# Mutating a nanobody against a HigA antidote protein

The target is a bacterial addiction module antidote protein of the HigA family.

Target sequence: MTDKIMPPVHPGEILKEEFLEPFGITPNKLAVRIGVPSQRIYEILAGKRSISLDTALRLAKFFGTSHTLWLGLQADYEYQLAEDQGLVEHITAQVCPLEAAR

Starting nanobody, numbered sequentially: DVQLQASGGGSVQAGGSLRLSCVASQNVSTFLALGWYRQVPGSQRERVALILRGENNYAGSVEGRFTISRDNAKNSIYLQMNNLKPEDSAVYYCRASRRLIYWGQGTQVTVSS

Co-folded model of the target and the binder:
Amino acid sequence: MTDKIMPPVHPGEILKEEFLEPFGITPNKLAVRIGVPSQRIYEILAGKRSISLDTALRLAKFFGTSHTLWLGLQADYEYQLAEDQGLVEHITAQVCPLEAAR
Amino acid sequence: DVQLQASGGGSVQAGGSLRLSCVASQNVSTFLALGWYRQVPGSQRERVALILRGENNYAGSVEGRFTISRDNAKNSIYLQMNNLKPEDSAVYYCRASRRLIYWGQGTQVTVSS
């Protein structure tokens, strides 16, 4: 019931809680291991940077996941944020389905 | 307000098998992540298995021996543990999360050599 009032889960939160903490990997170590600047990792963990395809491919290789796991988490976050902000409702009211537009 | 009830722990000889179950009070298909964690006294809780967006991920120490699964009709999450070793002895916890994180109570697994 209180779940709805929490912000959507950013992919950085999943990276921290399900991948970094369980494997004992620091953000600096991850950055070195996947060959990116450490600032990219810190911004993702802080929820300030989205997961790009480049990052998704690197995380997928390192952790043994698909790249679509990471891209999907990003898309889920963006959709839920849009839903919370009323954008989805706004667009649904503006756009007629193809069948209805005929 | 989500409740998770874990069961299926027990004592077994090395090489044996156990199946843990976790029943949720809400539809398990609504969760972003479903997982099993374990803890030995004096150590941090470690993630053993994860279902995330239809993909399973395992700790290296259990890969090939443990299988996480879910049954949406029974609102349940399972951990099939095969070829058990003494180092697998721990209290096992199920975990479900979406915007909030929910934990079950632990179930003890003891593997004797």

Every structure and outcome here is a computed prediction, and nothing is measured in a laboratory.

## Variant 1

Problem: How does the starting binder fare with Leu32Phe in CDR1 and Arg99Met in CDR3?

Solution: It comes out far behind in the prediction. Leu32 rests against target Val9 and Ile14, while Arg99 forms a salt bridge with target Asp84, which methionine cannot do. The variant cannot be placed reliably, so its contacts are unknown and neither mutation can be singled out.

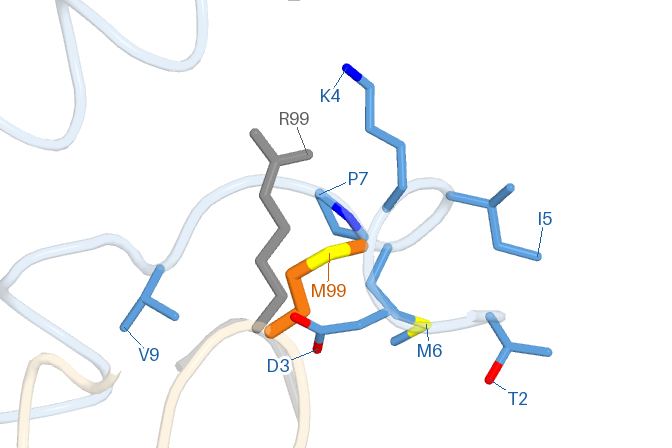
Arg99Met overlaid on the earlier pose near target Asp3, Met6 and Pro7, with the old side chain gray, the new one orange and target residues blue. Dashes in these pictures mark polar contacts in a single prediction; some don't hold up in repeat predictions, and the text doesn't count them.

## Variant 2

Problem: What does Ser97Arg in CDR3 do?

Solution: The variant is predicted to bind more tightly. Serine has no lasting contact, whereas arginine reaches target Val9 and forms salt bridges with Glu13 and Glu17. Its length and positive charge probably suit this acidic helix. Binder Leu52 also gains contact with target Ile14. This becomes the running best.

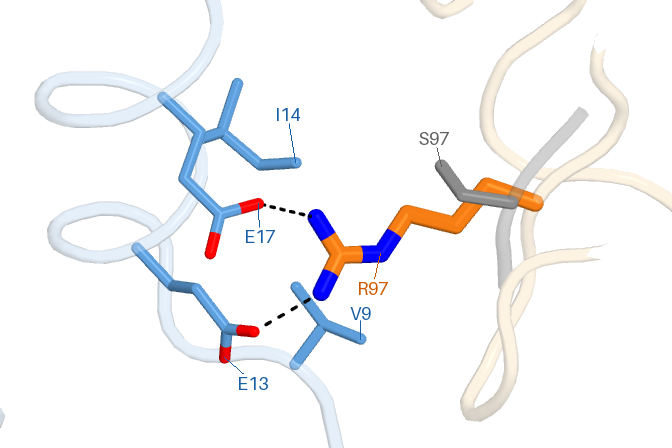
Ser97Arg with target Val9, Glu13, Ile14 and Glu17.

## Variant 3

Problem: How does Thr30Ser in CDR1 compare with the running best?

Solution: The two come out level in the prediction. Threonine only grazes target Met1 and serine has no stable partner, so the lost methyl group seems unimportant. Thr30 stays.

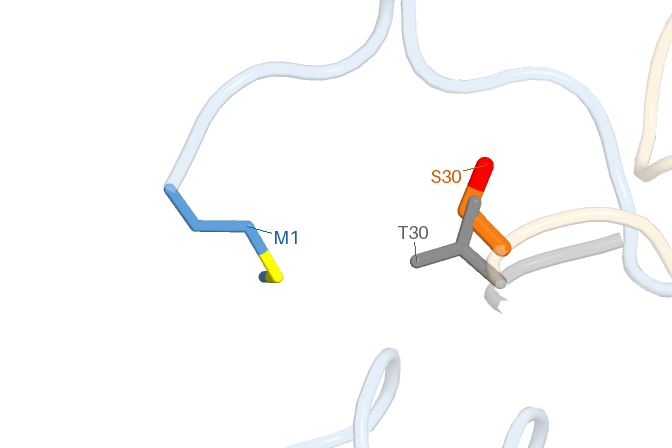
Thr30Ser with target Met1.

## Variant 4

Problem: What follows from Thr30Leu in CDR1 plus Arg97His in CDR3?

Solution: A weaker binder is expected, and neither mutation is kept. Leu30 makes no lasting contact. His97 hydrogen-bonds to target Glu13 and Glu18 but loses arginine's salt bridges. The shorter, mostly neutral histidine is a plausible cause, though this pair does not isolate it.

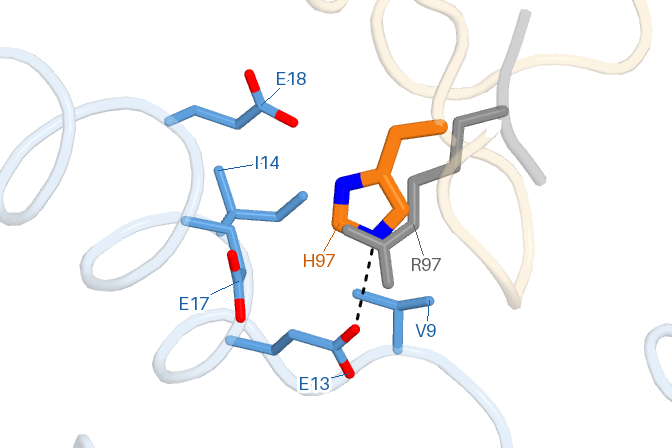
Arg97His with target Glu13, Glu17 and Glu18.

## Variant 5

Problem: What is the effect of Ile101Phe in CDR3?

Solution: Predicted binding is about the same. Either side chain merely brushes target Glu17, so the ring apparently finds nothing more to rest on. Ile101 stays.

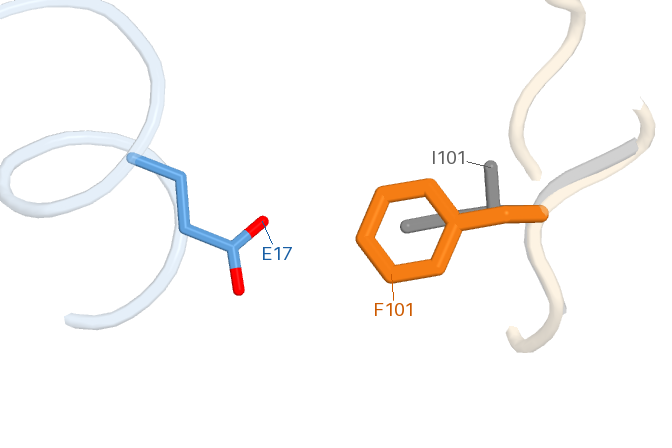
Ile101Phe with target Glu17.

## Variant 6

Problem: How do Thr30Val and Leu32Asp, both in CDR1, fare together?

Solution: The variant is predicted to bind more weakly and is set aside. Leu32 sits against target Val9, Ile14 and Leu73, whereas aspartate only skims Gln80. A charged group probably suits that hydrophobic patch poorly, although Val30, which lacks a stable contact, could also contribute.

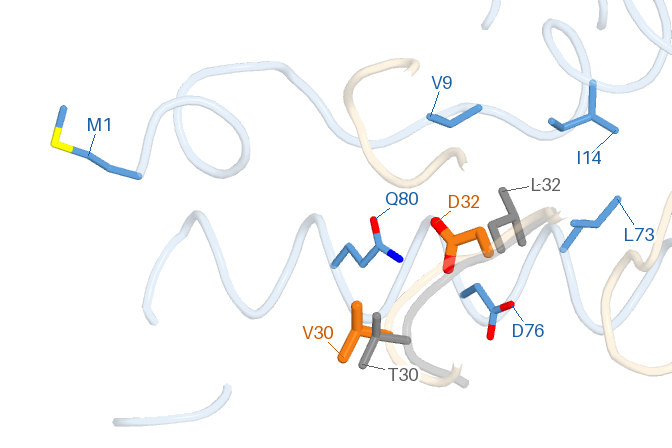
Leu32Asp and Thr30Val with target Met1, Val9, Ile14, Leu73 and Gln80.

## Variant 7

Problem: What happens with Arg97Pro and Arg98Leu in CDR3?

Solution: The pair falls far behind in the prediction and is dropped. The binder shifts, and Pro97 lies against target Glu18 without arginine's salt bridges. Binder residue 98 moves from target Met1 and Thr2 to Glu13, Ile14 and Glu17. Lost charge and proline's restricted backbone may both matter.

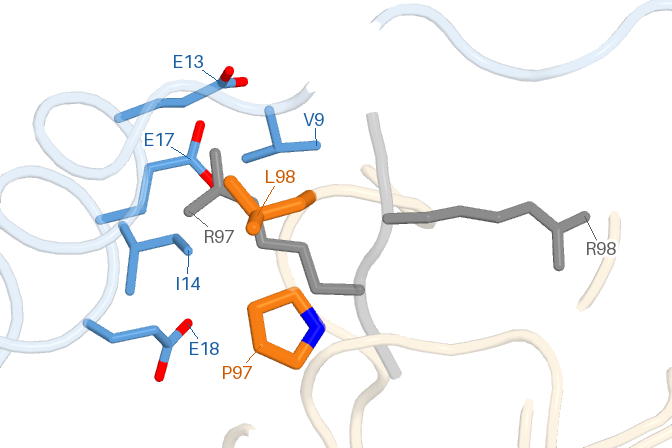
Arg97Pro and Arg98Leu near target Glu13, Glu17 and Glu18, with the old binder overlaid on the new pose.

## Variant 8

Problem: Where does Arg99Ile in CDR3 leave the design?

Solution: It is expected to be a weaker binder, so Arg99 stays. Isoleucine still touches target Met6 but loses the hydrogen bond to its backbone, the Pro8 contact and the Asp84 salt bridge. Nonpolar contact alone seems a poor substitute.

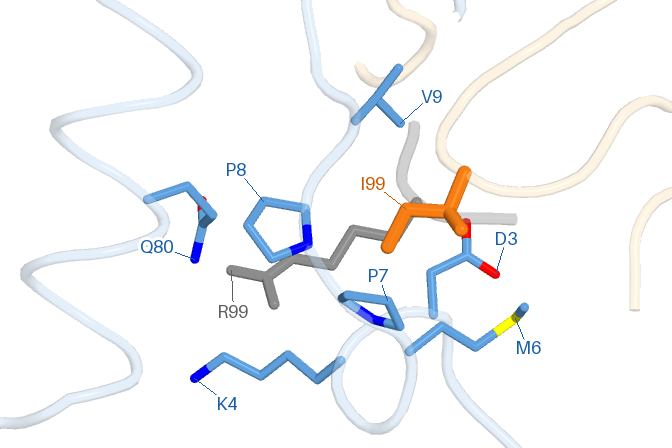
Arg99Ile with target Asp3, Met6 and Pro8.

## Variant 9

Problem: What does Tyr58Val in CDR2 do?

Solution: The prediction is essentially unchanged. Tyrosine only grazes target Phe23 and valine has no regular partner, suggesting a peripheral position. Tyr58 is retained.

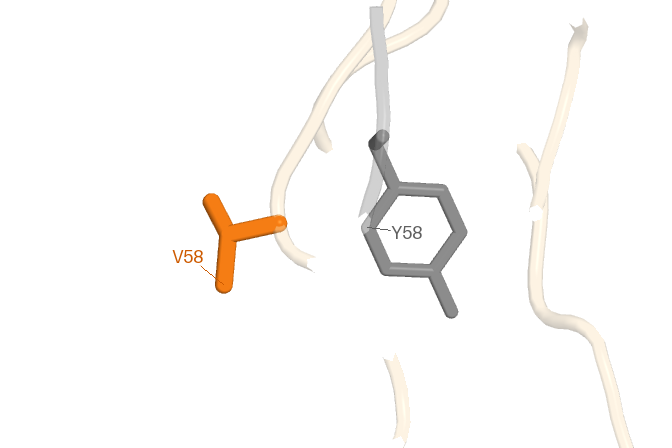
Tyr58Val, with no target residue near enough to draw.

## Variant 10

Problem: How does the binder respond to Leu50Ile in CDR2 and Leu100Phe in CDR3?

Solution: It roughly ties with the running best in the prediction. Ile50 preserves the contact with target Glu18. Phe100 keeps target Met6 but leaves Asp3, which gains a hydrogen bond from binder Tyr102. These changes may offset each other, and both leucines stay.

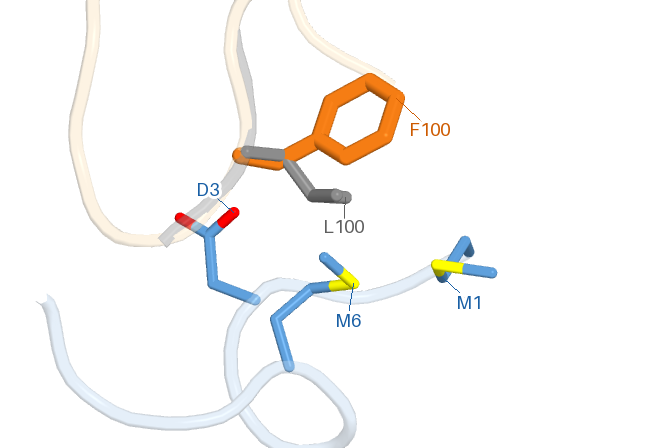
Leu100Phe with target Met1, Asp3 and Met6.

## Variant 11

Problem: What results from Arg97Asp in CDR3?

Solution: Weaker binding is predicted, so Arg97 remains. The salt bridges to target Glu13 and Glu17 vanish, and aspartate puts a negative charge near target Glu18, where repulsion is likely.

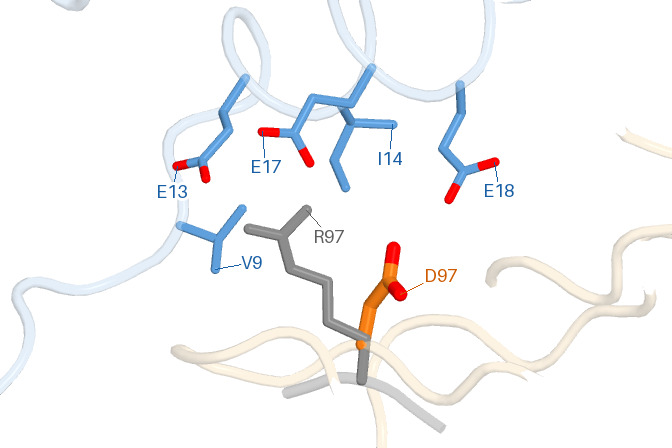
Arg97Asp with target Glu13, Glu17 and Glu18.

## Variant 12

Problem: How do Asn56Thr in CDR2 and Arg98Leu in CDR3 fare together?

Solution: They come out ahead in the prediction, and both join the running best. Binder residue 56 has no lasting target contact in either form. Leu98 rests on target Asp3, replacing arginine's contacts with Met1 and Thr2, and binder Tyr102 gains a hydrogen bond to Asp3. CDR3 may fit better, but neither mutation can take sole credit.

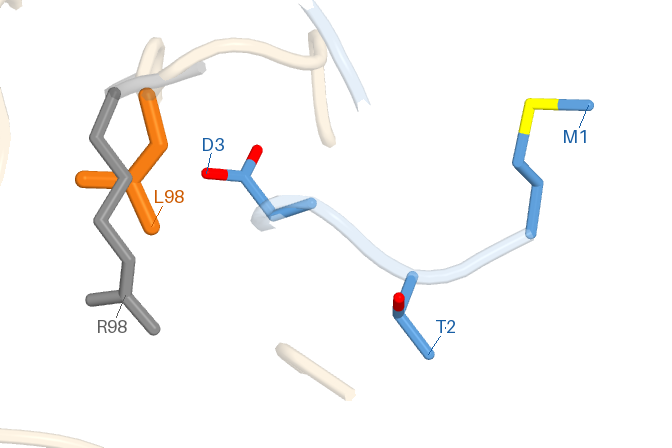
Arg98Leu with target Met1, Thr2 and Asp3.

## Variant 13

Problem: What does Arg97His alone do to the new running best?

Solution: The variant is predicted to bind far more weakly. Hydrogen bonds to target Glu13 and Glu18 again replace the salt bridges to Glu13 and Glu17. In the binder's framework, Tyr37 loses its hydrogen bond and Arg47 its salt bridge to target Glu18. Polarity apparently cannot replace arginine's charge and reach.

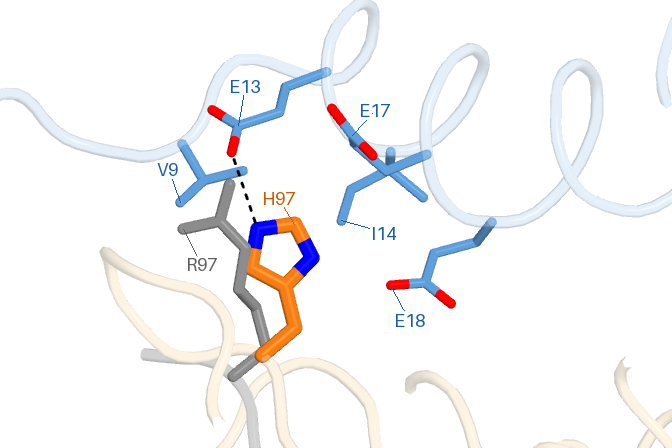
Arg97His with target Val9, Glu13, Glu17 and Glu18.

## Variant 14

Problem: How does Arg99Phe in CDR3 compare?

Solution: It lands far behind in the prediction and is discarded. The ring lies against target Met6 and Pro7, but the hydrogen bonds to Asp3 and Met6 and the Asp84 salt bridge disappear. Aromatic bulk seems unable to make up for them.

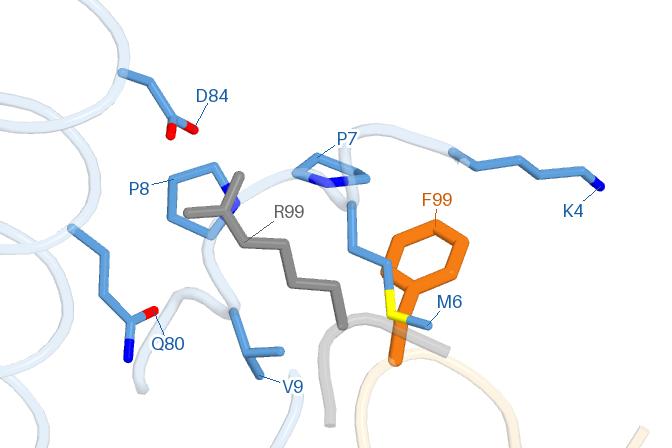
Arg99Phe with target Met6, Pro7, Pro8 and Asp84.

## Variant 15

Problem: What is the outcome of Arg99Tyr in CDR3?

Solution: A much weaker binder is expected, and Arg99 stays. Tyrosine only leans on target Met6. Its hydroxyl recovers none of arginine's polar contacts, suggesting that the site favors a flexible, positively charged side chain.

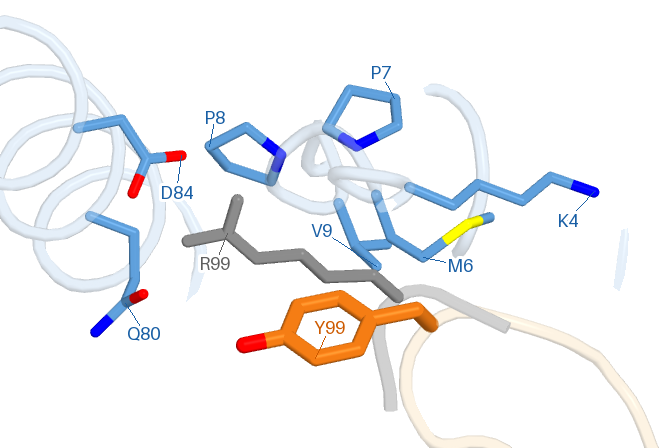
Arg99Tyr with target Met6, Pro7, Pro8 and Asp84.

## Variant 16

Problem: What happens with Arg97Gly and Tyr102Ile in CDR3?

Solution: Predicted binding is far weaker, so neither is kept. Gly97 forfeits the salt bridges to target Glu13 and Glu17, and Ile102 the hydrogen bond to target Asp3. Binder Leu32 also loses target Val9 and Ile14. Glycine may loosen the loop, but the two mutations' effects cannot be separated.

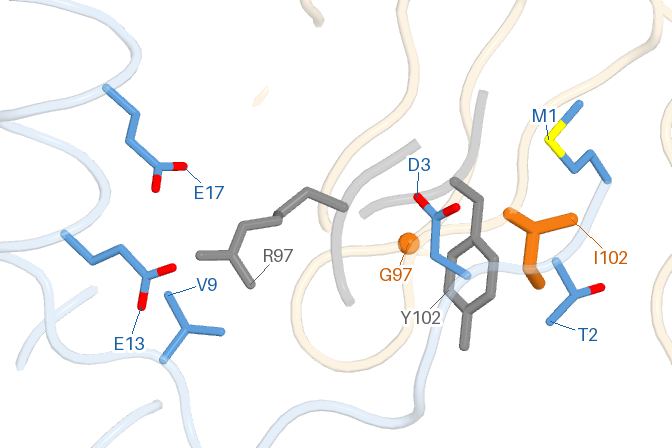
Arg97Gly and Tyr102Ile with target Asp3, Glu13 and Glu17.

## Variant 17

Problem: What does Leu52Ile in CDR2 do?

Solution: The variant is expected to be a stronger binder and becomes the running best. Isoleucine keeps target Ile14, Leu69 and Leu73 but gives up Phe19, which binder Leu50 now touches. The different branching may fit this hydrophobic patch better, though the contacts do not clearly explain the gain.

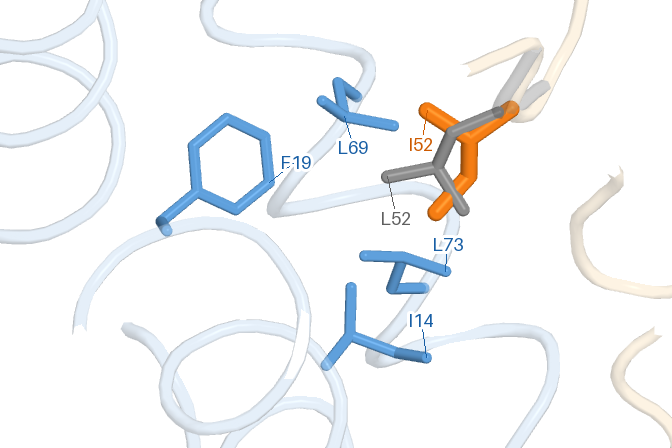
Leu52Ile with target Ile14, Phe19, Leu69 and Leu73.

## The final design and what the target wants

The overall best carries Leu52Ile, Asn56Thr, Ser97Arg and Arg98Leu. It comes out far ahead of the start in the prediction, with a confidently modelled interface.

Final sequence: DVQLQASGGGSVQAGGSLRLSCVASQNVSTFLALGWYRQVPGSQRERVALIIRGETNYAGSVEGRFTISRDNAKNSIYLQMNNLKPEDSAVYYCRARLRLIYWGQGTQVTVSS

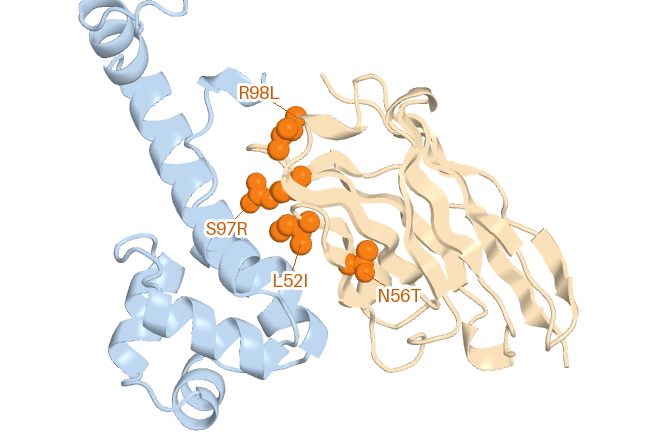
The final complex, with the target pale blue, the binder pale orange and side chains that differ from the start as orange spheres.

The predictions favor long, positive side chains facing the target's acidic residues, most clearly binder Arg97 at target Glu13 and Glu17, and binder Arg99 at target Asp84 and the Met6 backbone. Binder Arg47, Arg53 and Arg95 add salt bridges, and Tyr37 and Glu55 add hydrogen bonds, though no variant tests these.

They also favor aliphatic side chains at binder positions 32, 50 and 52, covering target Val9, Ile14, Phe19, Leu69 and Leu73, with isoleucine preferred over leucine at 52. Binder Leu98, Leu100 and Tyr102 gather around target Asp3, while the single mutations at binder positions 30, 58 and 101 make little difference.

The predictions argue against histidine or aspartate at 97, and against isoleucine or aromatic rings at 99. Proline or glycine at 97, methionine at 99, and aspartate or phenylalanine at 32 also look unfavorable, but that evidence comes only from paired mutations.